Design review of a nanobody against an Actinomyces DUF7718 domain-containing protein

The starting design was a nanobody (VHH) whose three CDR loops sat across helix and strand residues of the target, a DUF7718 domain-containing protein from Actinomyces. All structures and binding effects described here were computed, and would need confirming by experiment.

Target sequence: MELPDGGYRPPPIHVCEDETYPIDVGPISGPGRHRIVIRLRTYRGRVVDYALQHEWRSSPDDGWQPVFRIDTRHGCIHSHQYHRDRDRETRPIQVLGRNDHAILGASYDESYKQVIDCMEQHFRSWQR

Starting nanobody: DVQLVESGGGLVQPGGSLRLSCAASGRILELRNVGWFRQAPGKEREFIGAIRAVDDKKYYAVSEKGRFTISRDNSKNTLYLQMNSLRPEDTAVYYCAAQGPGRRIYDVENAHYWGQGTLVTVSS

Structure prediction before any mutation:
């Protein structure tokens, strides 16, 4: 169950911009609200590392629960499918070799598309 | 499945006004930075203005200050560009574009989705 590590590492954090953005999505189906929390690390305007986390809460007074996440840690683009009542599932998407820094921008755009397009599917999986 | 379709281009006299529309599929305009670029003959595609997804703030190229206004109508899933006081130098193909949130809105390289473009000709 260990993720493959292709050896990619982003540039040192002190030369990067590292910002976090919540995007409110609102309701999609059923009760509660959804959001996407984005962490984006850039070097000279290029994406070099990221995390996208789909979260849900049942009401404004409740904490946000992770539903689905894609991130680029440990030399591998990978996903986590969270579940309400069981352990998360982790799945590799793409192994990042030491020279793969140039694909992170396109990867971010594709991963964001997947998270948005599949929010309902990921939430249904979370509920099971 | 992501589609952006511009419309509203055409011939207009100098000093005139024109409103461009960009129809979008799904929740593209709501969950992404969205904006307008243009490309005049023989020139590189240039940024006009955008709305940032994270805060809905509008940003405009310095050269377009005061003449162009971007707006979004989520009920119609449409982005607009209102252009006033048009000049012959505004003749170009105008493009609607979308990009993932958090990216720099001024860079052509960051736009992941593009419409086909609509031609605006400003000529007397």
């Amino acid at each position: 169950m260990e993720l493959p590590d292709g050896g990619y590492r982003p540039p040192p954090i002190h030369v990067c911009e590292d910002e976090t953005y919540p995007i409110d999505v609102g309701p999609i189906s059923g009760p509660g609200r959804h959001r996407i929390v984005i962490r984006l690390r850039t070097y000279r305007g290029r994406v070099v590392d990221y995390a996208l986390q789909h979260e849900w809460r049942s009401s404004p007074d409740d904490g946000w629960q992770p539903v689905f996440r894609i991130d680029t840690r440990h030399g591998c683009i990978h996903s986590h499918q969270y579940h309400r009542d069981r352990d998360r599932e982790t799945r590799p998407i793409q192994v990042l070799g030491r020279n793969d820094h140039a694909i992170l921008g396109a990867s971010y755009d594709e991963s964001y598309k997947q998270v948005i397009d599949c929010m309902e599917q990921h939430f249904r999986s979370w509920q099971r | 499945d992501v589609q952006l379709v511009e419309s509203g281009g055409g011939l207009v006299q100098p000093g005139g006004s024109l409103r461009l529309s960009c129809a979008a599929s799904g929740r593209i305009l709501e969950l992404r930075n969205v904006g307008w670029f243009r490309q005049a003959p023989g020139k590189e595609r240039e940024f006009i203005g955008a709305i940032r997804a994270v805060d809905d703030k509008k940003y405009y190229a310095v050269s377009e200050k005061g003449r162009f206004t971007i707006s979004r109508d989520n009920s119609k899933n449409t982005l607009y560009l209102q252009m006033n006081s048009l000049r012959p130098e505004d003749t170009a193909v105008y493009y609607c574009a979308a990009q993932g949130p958090g990216r720099r809105i001024y860079d052509v390289e960051n736009a992941h989705y593009w419409g086909q473009g609509t031609l605006v000709t400003v000529s007397s």

Numbering runs sequentially along each chain, without an antibody scheme. In CDR3, P101 lay against target I23, I38 and Y112, and its backbone hydrogen-bonded to target Y108. Binder H112 and Y113 rested on target D109 and K113, respectively. In CDR1, L31 touched target V25 and I116 and made a backbone hydrogen bond to target Y112, while R27 lay along target V25 and bonded to its backbone. V54 in CDR2 met target Y21 and I23. Each step changed the parent, meaning the best design so far.

Step 1. L31→T + R103→Y was far inferior to the starting design by the score. Binder L31 had covered hydrophobic target residues, whereas R103 had no stable partner. The variant could not be placed reliably on the target, so no new contacts were available to explain the drop.

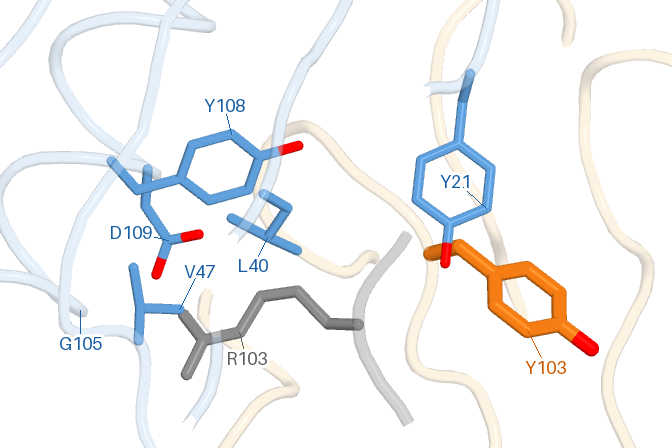
R103→Y, overlaid on the parent's pose near target Y21, V47, Y108 and D109, with the old side chain gray, the new one orange and target residues blue. Throughout, dashed lines are the polar contacts of just the one model drawn; the description keeps to bonds found in a majority of the models.

Step 2. R27→H + R103→L + Y113→R also proved far inferior, and its position was uncertain. Histidine may have been too short to keep arginine's hydrogen bond to the backbone of target V25, though that substitution was not tested alone.

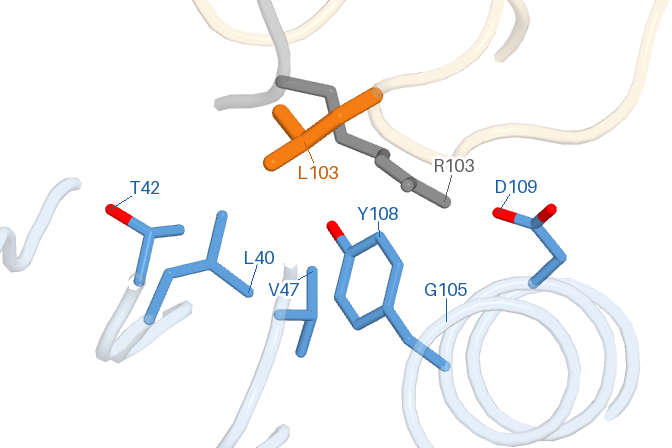
R103→L beside target L40, V47, Y108 and D109.

Step 3. With R32→V + G100→L + H112→P + Y113→E, the design was inferior by the score. Binder R32 and G100 had only grazed the target, while H112 and Y113 had leaned on target D109 and K113. Proline restricts the backbone and might have disturbed that end of CDR3, but no dependable complex emerged to show it.

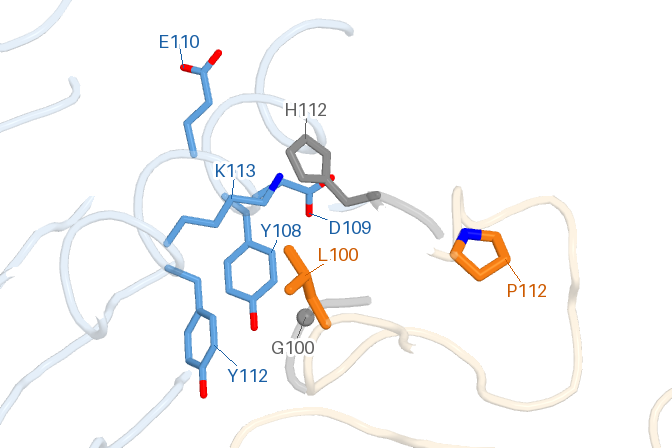
G100→L + H112→P near target Y108, D109, Y112 and K113.

Step 4. P101→V + Y113→R came out far inferior, leaving the starting design as the parent. Both positions had been in contact, binder P101 with the hydrophobic patch around target I38 and binder Y113 with target K113. The variant's placement was unreliable, and the old contacts alone did not explain the loss.

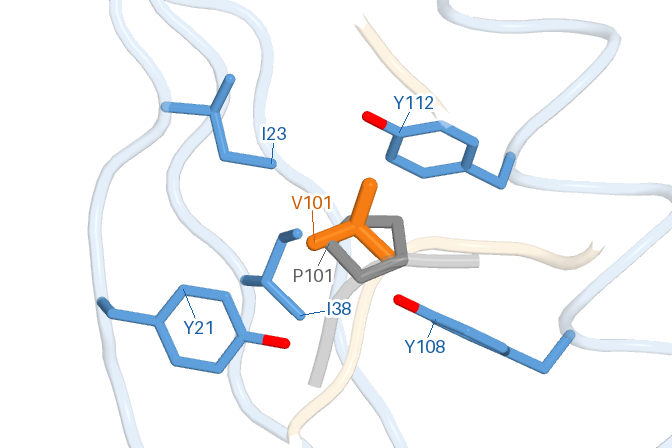
P101→V among target Y21, I23, I38, Y108 and Y112.

Step 5. R32→Y + V54→I + R103→Y was superior by the score and became the parent. Binder Y32 settled against target Y112, which the arginine had only brushed, and Y103 reached target E19 and Y21 from a previously unengaged position. Binder I54 kept target Y21 but gave up I23. Trading flexible, charged arginines for aromatic rings plausibly suited this tyrosine-rich surface, although the gain belonged to the whole set.

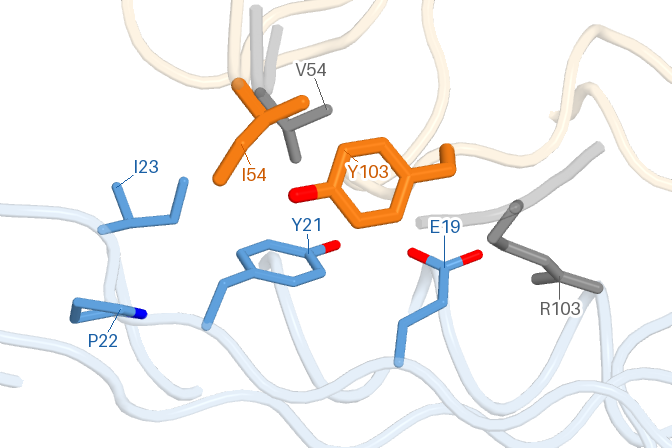
R103→Y + V54→I near target E19, Y21 and I23, with the earlier binder overlaid on the variant's pose.

Step 6. L31→T + G100→P gave a superior design, and both substitutions were carried forward. Binder T31 kept the backbone hydrogen bond to target Y112 and the contact with I116, and added I23. Binder G100 had bonded through its backbone to target D109; proline instead lay against Y108, D109 and Y112, perhaps also stiffening the loop. Elsewhere, binder R27 gained a hydrogen bond to the backbone of target P27, and binder V2 left target K113. L31→T had also appeared in step 1, so its companions evidently mattered.

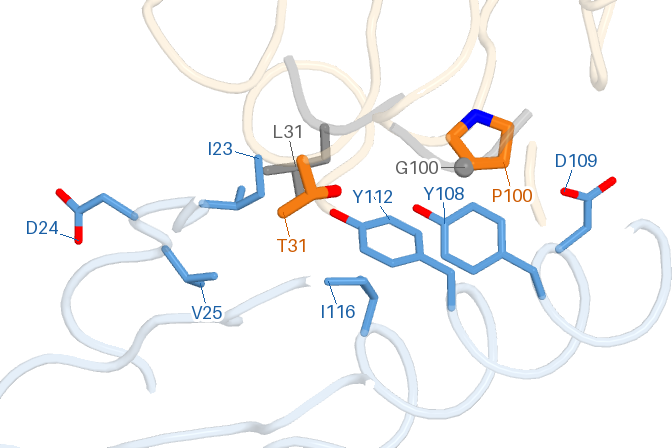
L31→T + G100→P with target I23, Y108, D109, Y112 and I116.

Step 7. By the score, T31→F + Y32→M + A53→Y was far inferior to the new parent. Binder F31 added target V25, M32 still met target Y112, and Y53 pressed on target I23. Other contacts formed with target D109, K113 and I116, but binder I54 and P101 both lost target I23, and R27 lost its bond to target P27. The bulky rings may have crowded their neighbors away from I23, at a cost the added contacts did not repay.

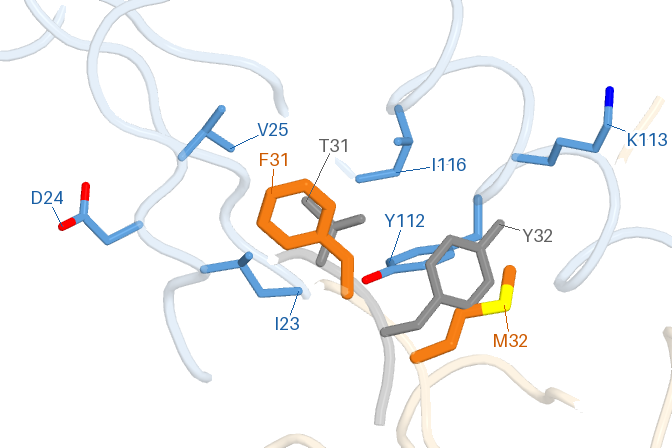
T31→F + Y32→M near target I23, V25, Y112 and I116.

Step 8. E30→V + Y32→L + G102→M was far inferior and yielded no trustworthy complex. It removed the binder's aromatic ring from beside target Y112, along with the glycine whose backbone had bonded to target Y21. Glycine permits turns that other residues resist, so methionine may have strained the loop.

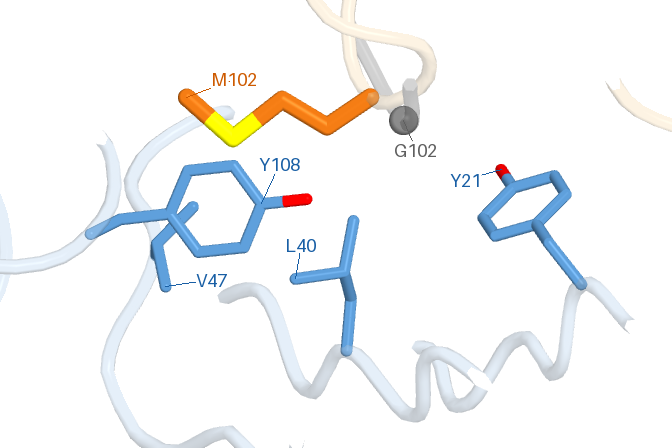
G102→M beside target Y21, L40, V47 and Y108.

Step 9. The combination E30→I + Y32→R + I54→V + Q99→L likewise scored as far inferior. It reversed two substitutions from step 5, at positions touching target Y112, Y21 and I23, whereas binder E30 and Q99 had contributed little contact. The reversals were a plausible cause, but the binding geometry was unresolved.

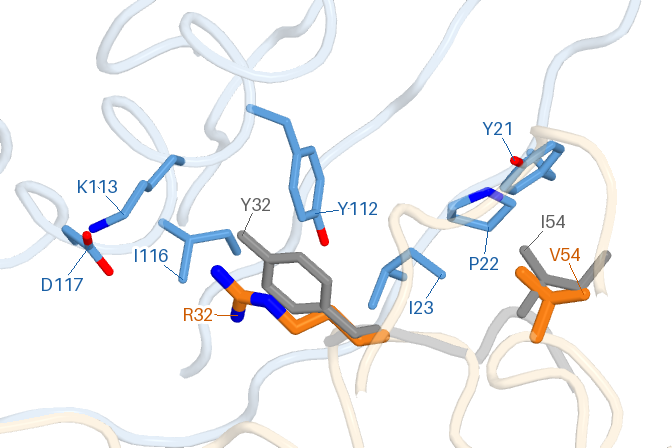
I54→V + Y32→R near target Y21, I23, Y112 and I116.

Step 10. Y32→I + A53→L + Y103→R produced a far inferior variant that could not be positioned with confidence. In the parent, binder Y103 had by now shifted onto target Y108 and D109, hydrogen-bonding to the latter. Arginine could in principle pair with that aspartate, but losing both tyrosine rings may have mattered more.

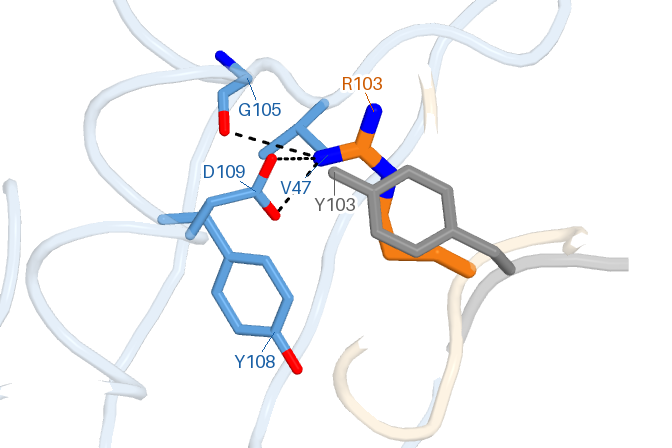
Y103→R with target V47, G105, Y108 and D109.

Step 11. A53→S + G102→L was inferior by the score. Serine, like alanine, only skimmed target I23. Binder L102 reached target L40, but the glycine's backbone hydrogen bond to target Y21 disappeared, suggesting that the hydrophobic contact was a poor exchange.

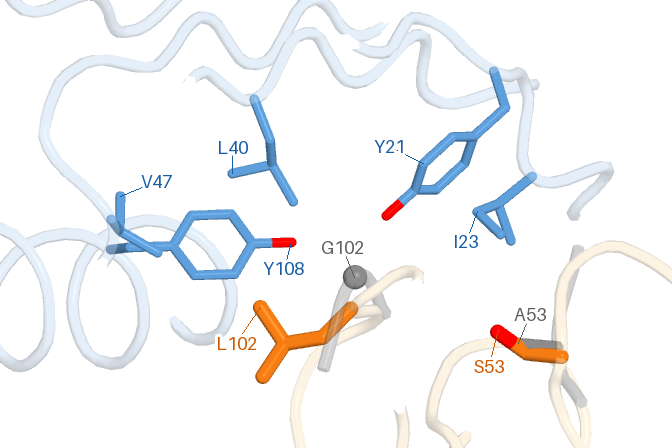
G102→L + A53→S near target Y21, I23 and L40.

Step 12. For E30→K + Y32→A + P101→N + Y113→L, the result was far inferior, with no reliable placement. Alanine removed the ring that had met target Y112, and asparagine put a polar amide where binder P101 had faced target I23 and I38. Either could have spoiled the hydrophobic fit.

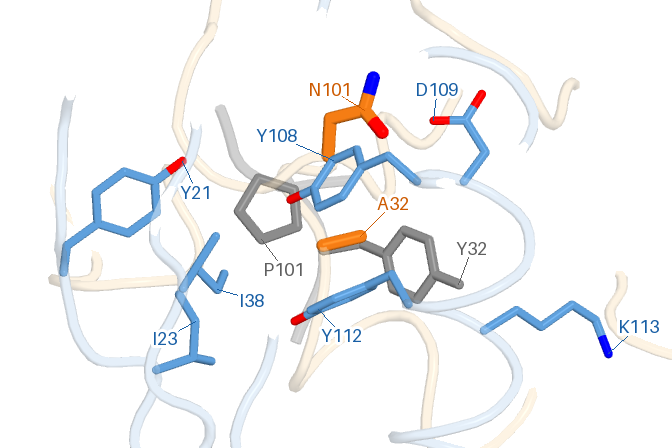
P101→N + Y32→A, overlaid on the parent's pose, with target I23, I38, Y108 and Y112.

Step 13. R27→S + E30→D + I54→R + P100→E was far inferior, so the step 6 design remained the parent. Charged side chains replaced binder I54, which had touched target Y21 and I23, and binder P100, which had adjoined the acidic target D109. Burial or repulsion of those charges was a possible cause, as was losing the hydrogen bonds of binder R27; the modelled complex was too uncertain to tell.

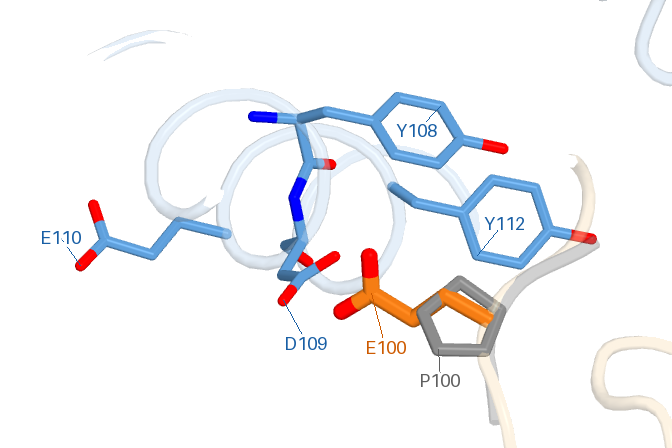
P100→E, overlaid on the parent's pose, beside target Y108, D109, E110 and Y112.

Step 14. E30→I + P101→V + H112→S + Y113→R was superior by the score and took over as the parent. Binder I30 met target V25, where glutamate had only grazed I23. Binder V101 kept proline's contacts, adding target Y21 and a backbone hydrogen bond to target Y112. Binder S112 still touched target D109, without histidine's hydrogen bond. Binder R113 formed a salt bridge with target D117 despite lying against the like-charged K113. Binder V2 also reached D117, while R27 left target V25 and I54 left target I23. P101→V + Y113→R had fared badly in step 4, so the pair's effect apparently depended on the surrounding substitutions.

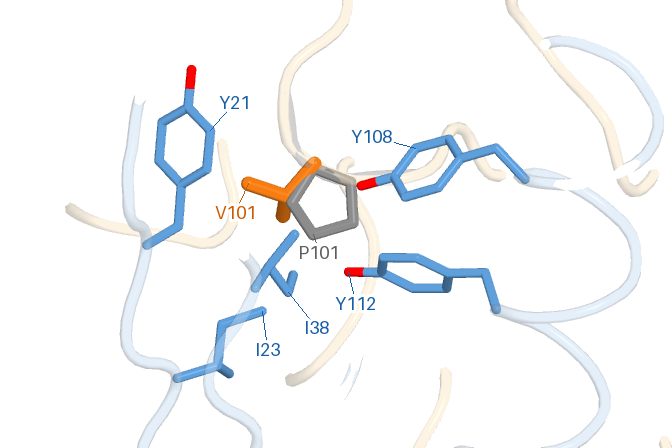
P101→V surrounded by target Y21, I23, I38, Y108 and Y112.

Step 15. R27→F + T31→F + G102→I + S112→R turned out far inferior and was not kept. Binder R27, T31 and S112 had touched target I28, I116 and D109, respectively. No dependable new contacts emerged, but added bulk at binder positions 31 and 102 echoed steps 7 and 11 and may have crowded the interface.

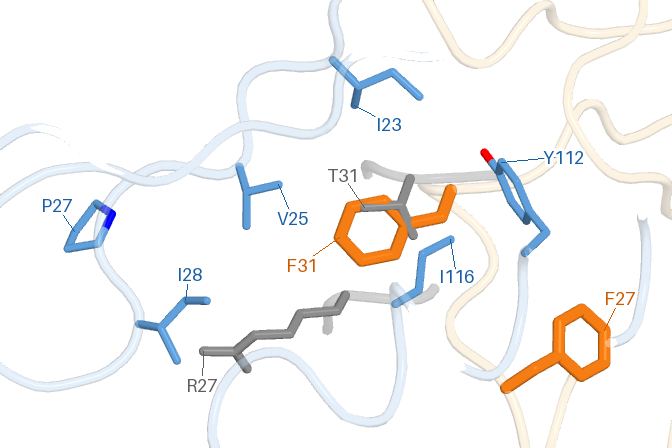
T31→F + R27→F near target V25, P27, I28, Y112 and I116.

The best design overall came from step 14. It was far superior to the start by the score, had a confidently predicted interface, and carried E30→I + L31→T + R32→Y + V54→I + G100→P + P101→V + R103→Y + H112→S + Y113→R.

Final nanobody: DVQLVESGGGLVQPGGSLRLSCAASGRILITYNVGWFRQAPGKEREFIGAIRAIDDKKYYAVSEKGRFTISRDNSKNTLYLQMNSLRPEDTAVYYCAAQPVGYRIYDVENASRWGQGTLVTVSS

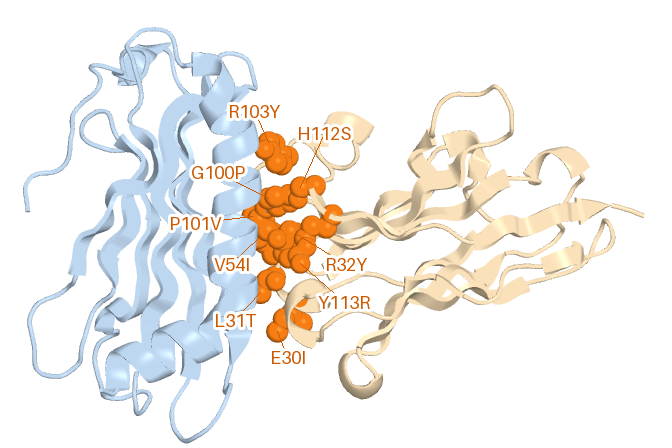
The final complex, with the target pale blue, the binder pale orange and side chains that differ from the start as orange spheres.

The predictions favored compact nonpolar residues at the center of CDR3: P100 against target Y108, D109 and Y112, and V101 against target Y21, I23, I38 and Y112. Tyrosines suited the flanks, with binder Y32 on target Y112 and I116, and binder Y103 on target V47 and Y108, hydrogen-bonded to D109 and the backbone of G105. Binder I30, T31 and I54 covered target V25, I116 and Y21 with branched side chains, and binder R113 supplied a positive charge for target D117.

The predictions disfavored designs with phenylalanine at binder position 31, a larger residue in place of G102, a charge at 54 or 100, a polar residue at 101, or a replacement for R27, Y32, A53 or Y103. Because every substitution was made alongside others, these preferences applied to combinations, and a substitution from a losing set could still belong in a better design on another parent.